How does a nanobody grip a surface where greasy and charged groups sit side by side? This site, on a 4-phosphopantetheinyl transferase family protein from Mucilaginibacter, mixes tryptophans and aliphatic side chains with lysines, arginines and acids. A binder has to cover the nonpolar parts without burying a charge that has no partner.

The target sequence is: MCLISTGNDIVALDLTDIKRTEQGRFYTQILSNSEQKLYQQVSCPQLPFNQYVWLLWSAKESAYKYLKRLTPELVFSPTQIIIQSLKAPNRSGNDVNVTLWESTCDGEFYSGTIVHLSSTLYFRSKTSASWIATVVDQNESFKNIYWGVKSITENSVESQSAEARYFLIDKLRPYFNDLHFKKSLIGYPVIFNNGNELNIPVSIAHHGNYVSYSFVLDQAKLLSDNCEVDWTA

The starting nanobody is: QVQLVESGGGLVQPGGSLRLSCVASGFTISFYGMNWFRQAPGKEREFVAGVDFMSDSTYYADSVKGRFTVSRDDAKNTVYLQMNSLKPEDTGVYYCKRGESFSGPDLWGQGTQVTVSS

Here is the predicted structure of the unmutated complex.
């Protein structure tokens, strides 16, 4: 039985409202009491509180997307998806290329743990001057997890969604020859190759002028056998 | 159960006003972009107005800008569309839609009829 999933999120910082974010009636809908205390413990001067709120939001939404695939009846409740630990990177995100970044480029990110009911997940968040991108996985190593961000010029909701799909497909195209994208009945993305559903967890996100992807791909398994057979089982 | 229920439609004379409400159940609207669409007889649904989740910014189709105002009340889990200076071309069924801020299913209300006629 294959229990593989993925989840990601992207937050465009220029589309967040700092004053609204810092109001108690707003951020307490996102942050639990323990997460508010956690901010004081992390003591990161390059992470203002409004960005902490959105960083944790992105981890919670990524976790929800991961878990919803495994538990279709799950309803999103941000205060019930709890960040238990947060570790800051050694360097700020000010030098990150905001127009294109991918996980193969570097390993400097926020990281931590997420708990929901009996599930524990790990997250990684890349920050930049313009965006926060987050991915979750059940393993702390993030082996076989690919994720990235690019900017787009046309940012209508339709364009954001289309560009996010194109970005994902472009990254999978070296491995598969006839990819197409569909949504499951509960809304998560599913990839087909030659009309057959691939057992490759994928996720896309978009916000403002940014699109992002994540997917799980075991390249060693792909190289050793016909991965279409293994992936469609 | 997750749903959106619109209300407040009706028959109104040109130049009149209506206020539509969209009440959400089974989820909290605070975390979503919320949009209004409309559909005239024989036409496709078209975007009317929306409010963004993170910025609380509002957006309008050119045909309604200056006449319609979208707002949200998170405490009542409700989105509103104030429609002023109504014209016959505003006639149609008005739908509330939850935005795709997640990779979740599209969520539409059942619609409320607005008729602008003398």
């Amino acid at each position: 039985m294959c229990l593989i999933s993925t989840g990601n999120d992207i937050v465009a910082l220029d589309l967040t409202d700092i004053k609204r974010t810092e109001q108690g009636r707003f951020y307490t809908q996102i942050l639990s009491n323990s997460e508010q205390k956690l901010y004081q413990q992390v003591s990161c001067p390059q992470l203002p509180f409004n960005q902490y709120v959105w960083l944790l939001w992105s981890a919670k939404e990524s976790a929800y997307k991961y878990l919803k695939r495994l538990t279709p009846e799950l309803v999103f409740s941000p205060t019930q998806i709890i960040i238990q630990s947060l570790k800051a990177p050694n360097r700020s995100g000010n030098d990150v290329n905001v127009t294109l970044w991918e996980s193969t480029c570097d390993g400097e990110f926020y990281s931590g743990t997420i708990v929901h009911l009996s599930s524990t997940l790990y997250f990684r968040s890349k920050t930049s001057a313009s965006w926060i991108a987050t991915v979750v996985d059940q393993n702390e190593s993030f082996k076989n997890i690919y994720w990235g961000v690019k900017s787009i010029t046309e940012n209508s909701v339709e364009s954001q969604s289309a560009e996010a799909r194109y970005f994902l497909i472009d990254k999978l195209r070296p491995y598969f020859n006839d990819l197409h994208f569909k949504k499951s009945l509960i809304g998560y993305p599913v990839i087909f190759n030659n009309g057959n559903e691939l057992n490759i967890p994928v996720s896309i996100a978009h916000h403002g002028n940014y699109v992002s992807y994540s997917f799980v791909l075991d390249q060693a398994k792909l190289l050793s056998d016909n991965c279409e057979v293994d992936w469609t089982a | 159960q997750v749903q959106l229920v619109e209300s407040g439609g009706g028959l109104v004379q040109p130049g009149g006003s209506l206020r539509l409400s969209c009440v959400a159940s089974g989820f909290t609207i605070s975390f979503y972009g919320m949009n209004w669409f409309r559909q005239a007889p024989g036409k496709e649904r078209e975007f009317v107005a929306g409010v963004d989740f993170m910025s609380d910014s509002t957006y309008y189709a050119d045909s309604v800008k200056g006449r319609f105002t979208v707002s949200r009340d998170d405490a009542k889990n409700t989105v509103y569309l104030q429609m002023n200076s109504l014209k016959p071309e505003d006639t149609g069924v008005y739908y509330c839609k939850r935005g795709e801020s997640f990779s979740g299913p599209d969520l539409w209300g059942q619609g409320t009829q607005v008729t602008v006629s003398s």

Every structure and binding effect here comes from computation, not experiment. Residues are numbered sequentially along each chain, without an antibody numbering scheme. Each round changes the best nanobody so far, the incumbent, and is judged against it.

## Round 1: S55D

What does an acid do in CDR2? S55D is predicted to weaken binding. The binder's S55 rests against target L15, and their backbones share a hydrogen bond. Aspartate keeps the contact but loses the bond, and a new salt bridge from binder D56 to target R20 apparently cannot compensate.

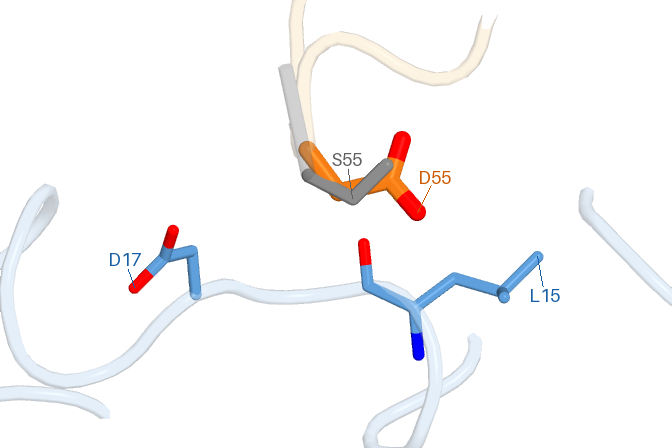
S55D, with the old side chain in gray, the new one in orange, and target L15 and D17 in blue. The close-ups each come from a single predicted structure, whose polar contacts are dashed; the description keeps to bonds found in a majority of the models.

## Round 2: M54N and P105Q

How do two amides fare, M54N in CDR2 and P105Q in CDR3? The result is a far poorer predicted binder, with no reliable placement on the target. In the incumbent, M54 nestles among target V11, T16, W54 and H207, while P105 meets target I186. Polar groups probably suit these largely nonpolar contacts badly, though the blame cannot be divided.

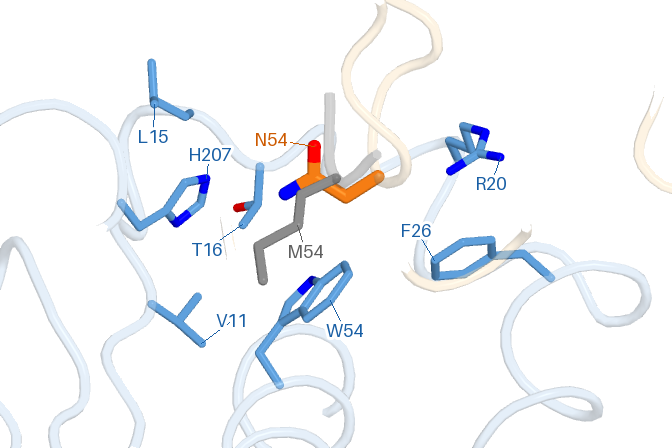
M54N among target V11, T16, W54, H207 and their neighbors.

## Round 3: G26N

Does G26N in CDR1 matter? It is predicted to be harmless but no help, so the incumbent stays. Glycine only grazes target V75, and asparagine finds no lasting partner, as befits a position at the fringe of the interface.

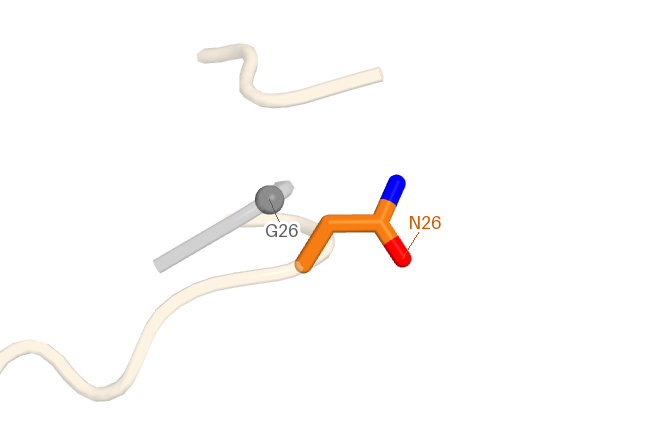
G26N, with no target residue near enough to draw.

## Round 4: F31Q

Can glutamine stand in for a ring in CDR1? F31Q is predicted to weaken binding greatly. The binder's F31 lies against target Q29, I30, W57 and P78, and with glutamine the model cannot settle on a complex. The ring likely acts as a hydrophobic anchor.

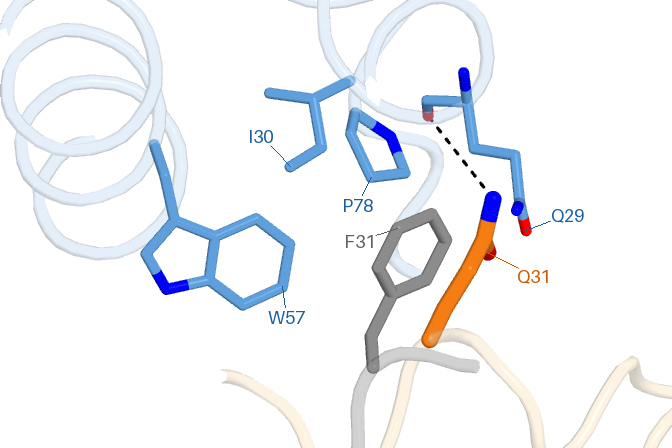
F31Q beside target Q29, I30, W57 and P78.

## Round 5: F53G

What happens when F53G removes a CDR2 side chain? The design outperforms in silico and becomes the incumbent. Glycine gives up the ring's contacts with target W54 and W57 but keeps the backbone hydrogen bond to target R20.

Elsewhere, binder S30 gains a backbone hydrogen bond to that arginine, and binder F31 and F47 reach target F26 and V157, respectively, although binder E100 loses its salt bridge to target K183. Removing bulk may let the nanobody seat itself better.

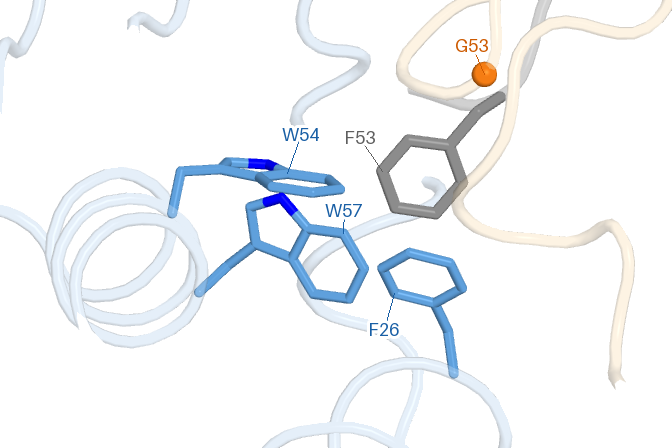
F53G near target F26, W54 and W57.

## Round 6: G53D and S57W

What about G53D and S57W together in CDR2? The pair is predicted to be harmful. Aspartate loses the backbone bond to target R20 and only brushes target W57, while the new tryptophan holds no consistent contact. Binder S30 also loses its bond to target R20, and binder F31 leaves target F26 and I30. This undoes several gains from G53, hinting at the aspartate without isolating it.

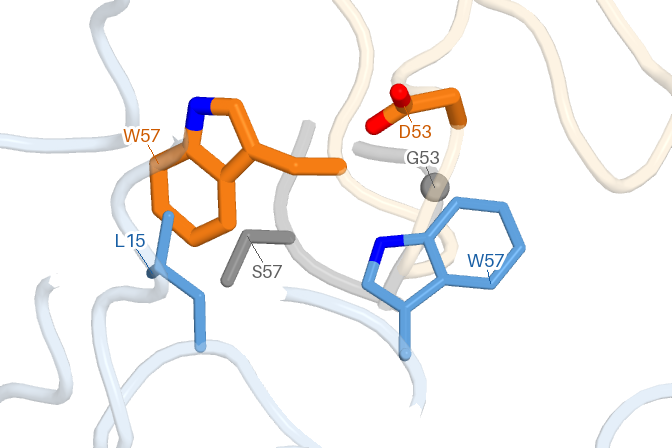
G53D and S57W with target L15 and W57.

## Round 7: S103R

Does CDR3 take to a long, positive side chain? With S103R, the design is less likely to bind, by the model. Serine sits against target K65, whereas arginine merely skims target K68 and I186. In this setting, it seems to bring a charge near lysines without finding a partner.

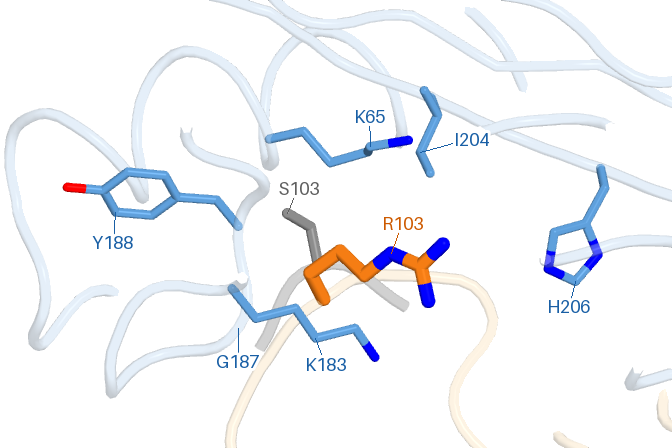
S103R amid target residues including K65, K183 and I204.

## Round 8: M54F

Is one hydrophobic residue as good as another? M54F underperforms in silico. Phenylalanine keeps methionine's contacts with target V11, W54, W57 and H207, but loses target T16 and the backbone hydrogen bond with target D17. Binder S55 also slips off target L15. A rigid ring may fit this pocket less well than a flexible chain.

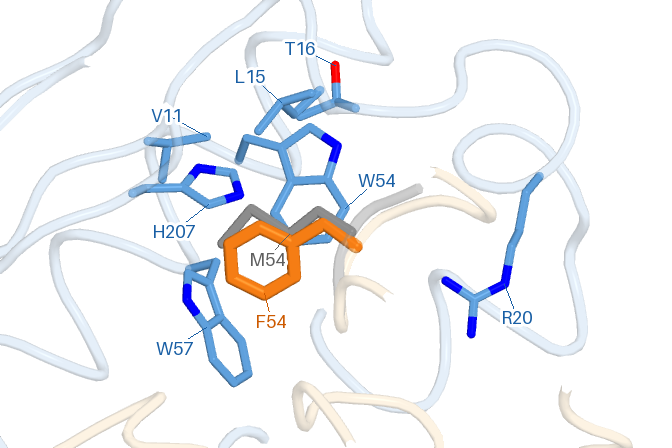
M54F among target V11, T16, W54, W57, H207 and their neighbors.

## Round 9: D52N

How much does neutralizing a CDR2 acid matter? D52N makes a far poorer predicted binder. The binder's D52 hydrogen-bonds to target H207, and the asparagine version yields no trustworthy complex. Since the side chains are similar in size, the histidine contact probably depends on the carboxylate's charge or its strength as an acceptor.

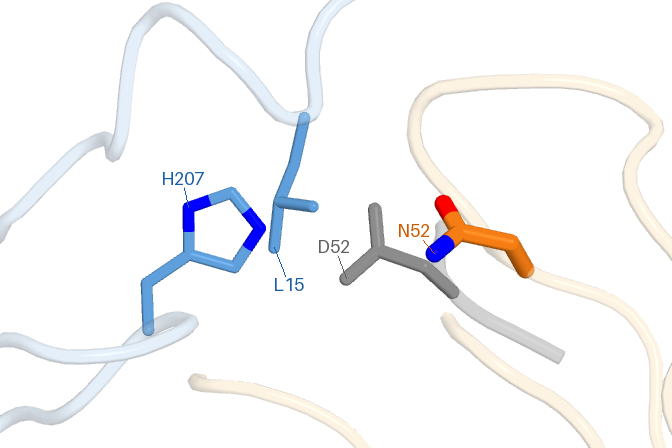
D52N beside target L15 and H207.

## Round 10: M54F and G104W

What if M54F comes with G104W in CDR3? The combination is predicted to weaken binding. Where glycine hardly reached the target, tryptophan spreads over target K65, K68, R69, G187, Y188 and P189. Meanwhile, binder S103 loses target K65, and binder F54 keeps the bond to target D17 but loses target W57. The added surface does not rescue a design carrying M54F.

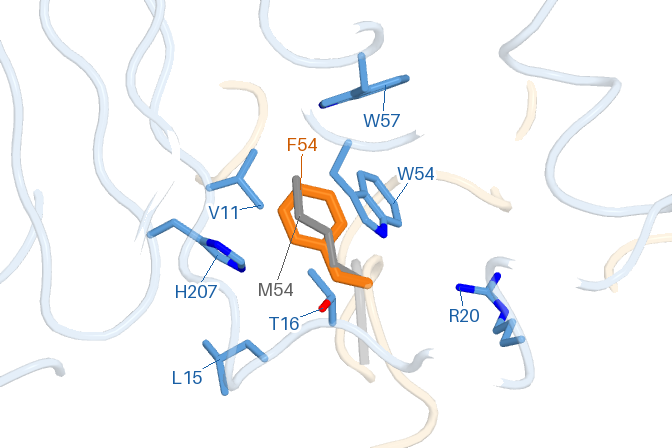
M54F with surrounding target residues, including V11, T16, W54 and H207.

## Round 11: G53M and S55R

How does CDR2 respond to the longer side chains of G53M and S55R? By the model, this design is far less likely to bind, and its docking is uncertain. In the incumbent, G53 and S55 hydrogen-bond to target R20 and L15, respectively. Crowding, or repulsion between the new arginine and target R20, could be responsible, but the changes are not separated.

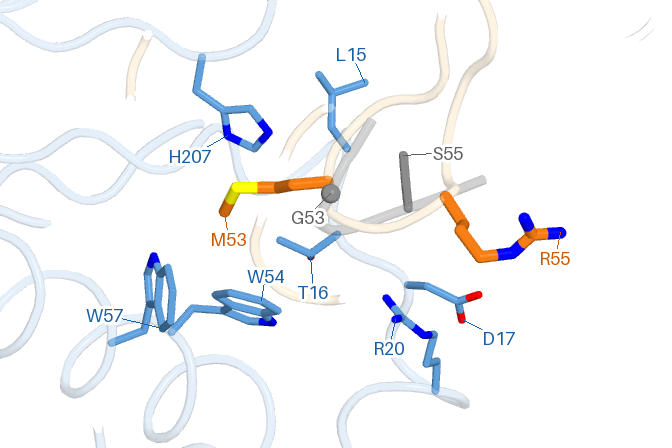
G53M and S55R near target residues including L15, D17, R20 and W54.

## Round 12: F31Y

What does a hydroxyl do to the CDR1 ring? F31Y is predicted to be harmful. Tyrosine retains target Q29, I30 and W57 and trades target F26 for P78, while binder S30 gains a hydrogen bond to target Q29. These contacts do not clearly explain the result, though burying a hydroxyl may carry a cost.

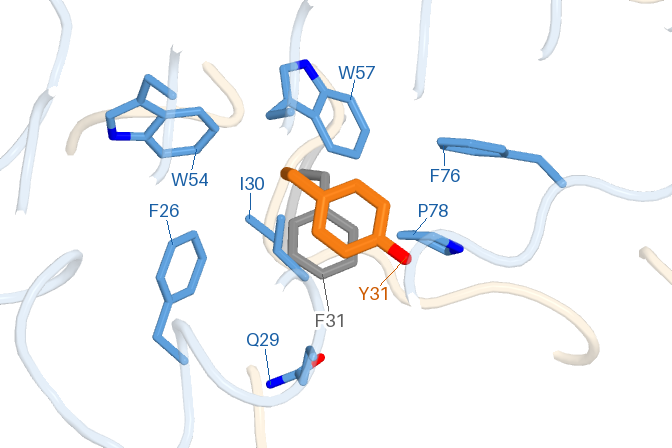
F31Y among target F26, Q29, I30, W57, P78 and their neighbors.

## Round 13: M54Y

Would tyrosine suit the methionine's pocket? M54Y underperforms in silico. It keeps the backbone bond with target D17 and adds a hydrogen bond to target W57, but loses target V11, and binder S55 shifts from target L15 to T16. As with phenylalanine, shape may be the obstacle.

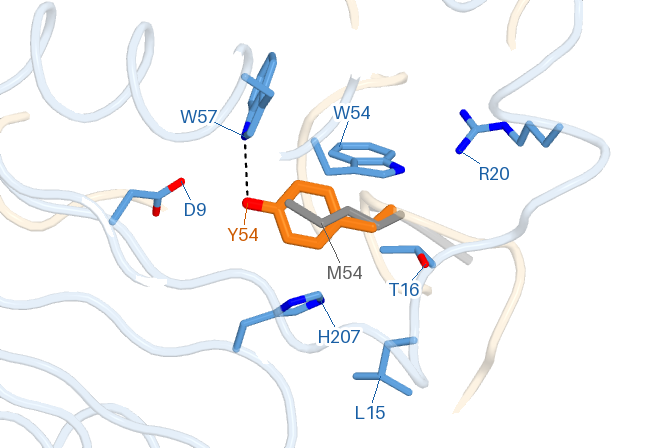
M54Y with target residues including T16, W54, W57 and H207.

## Round 14: F102Y and S103R

What comes of pairing F102Y with S103R in CDR3? Together they are predicted to strengthen binding, and both enter the incumbent. Binder F102 had no stable contact, but Y102 lies against target K183, P189 and I204. Position 103 leaves target K65, and its arginine settles among target W57, Y64 and F76, with a salt bridge to target E61 and a backbone hydrogen bond to Y64.

Binder E100 also regains its salt bridge to target K183, while CDR1 and CDR2 shed some contacts. S103R alone was predicted to be harmful, so the tyrosine may steer the loop until arginine finds an acid and aromatic neighbors. The effect of F102Y alone is unknown.

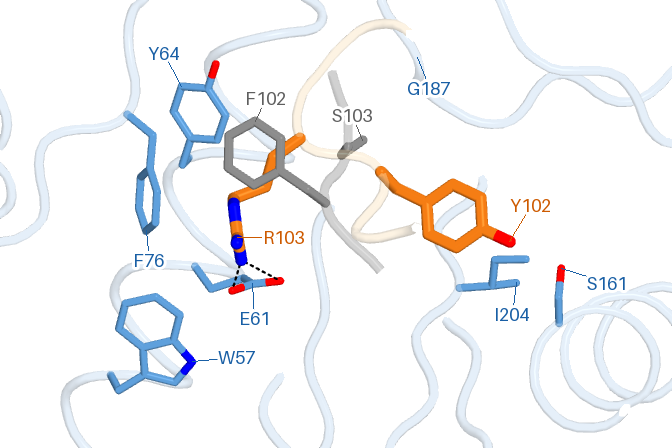
F102Y and S103R among target residues including W57, E61, Y64, F76 and I204.

## Round 15: S57Y

How does S57Y fare in CDR2? It gives a better predicted binder and is kept. Serine scarcely reached target L15, whereas tyrosine rests on it, taking over from binder S55. Binder Y59 gains contact with target V157 and a hydrogen bond to target Q160, and binder F31 moves from target P78 to F26. Covering the leucine plausibly helps, though not every ring need do so: tryptophan here, alongside G53D, found no hold.

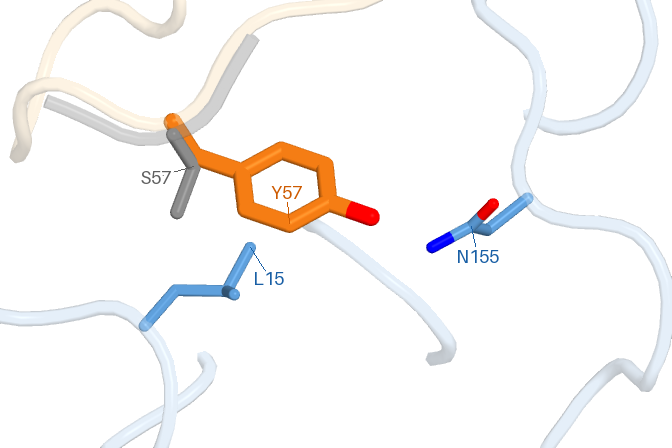
S57Y beside target L15 and N155.

## What this target wants

The best design carries F53G, S57Y, F102Y and S103R. It is a far better predicted binder than the start, with a confidently modelled interface.

Its sequence is: QVQLVESGGGLVQPGGSLRLSCVASGFTISFYGMNWFRQAPGKEREFVAGVDGMSDYTYYADSVKGRFTVSRDDAKNTVYLQMNSLKPEDTGVYYCKRGESYRGPDLWGQGTQVTVSS

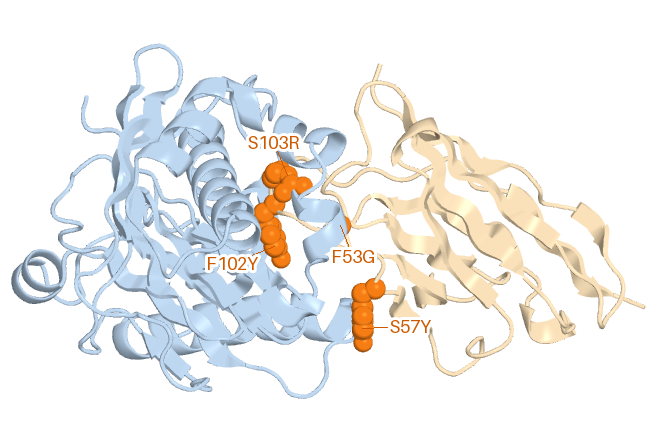
The final complex, with the target in pale blue, the binder in pale orange and the changed side chains as orange spheres.

The predictions favor hydrophobic anchors of particular shapes: phenylalanine at binder position 31, against target F26, I30 and W57, and flexible methionine at 54, among target V11, W54, W57 and H207. Around the methionine, they favor aspartate at 52 for target H207, glycine at 53, serine at 55 for the backbone of target L15, and tyrosine at 57 to cover that leucine.

In CDR3, they favor Y102 and R103 together, with the arginine paired to target E61. Binder acids complete the pattern, with E100 and D106 meeting target K183 and D74 meeting target R20, although none of these is varied.

The predictions argue against glutamine or tyrosine at 31, an amide at 52, rings at 54, an acid at 55, and R103 without its neighboring tyrosine. Asparagine at 54, arginine at 55, and aspartate or methionine at 53 also look risky, but that evidence comes only from paired changes.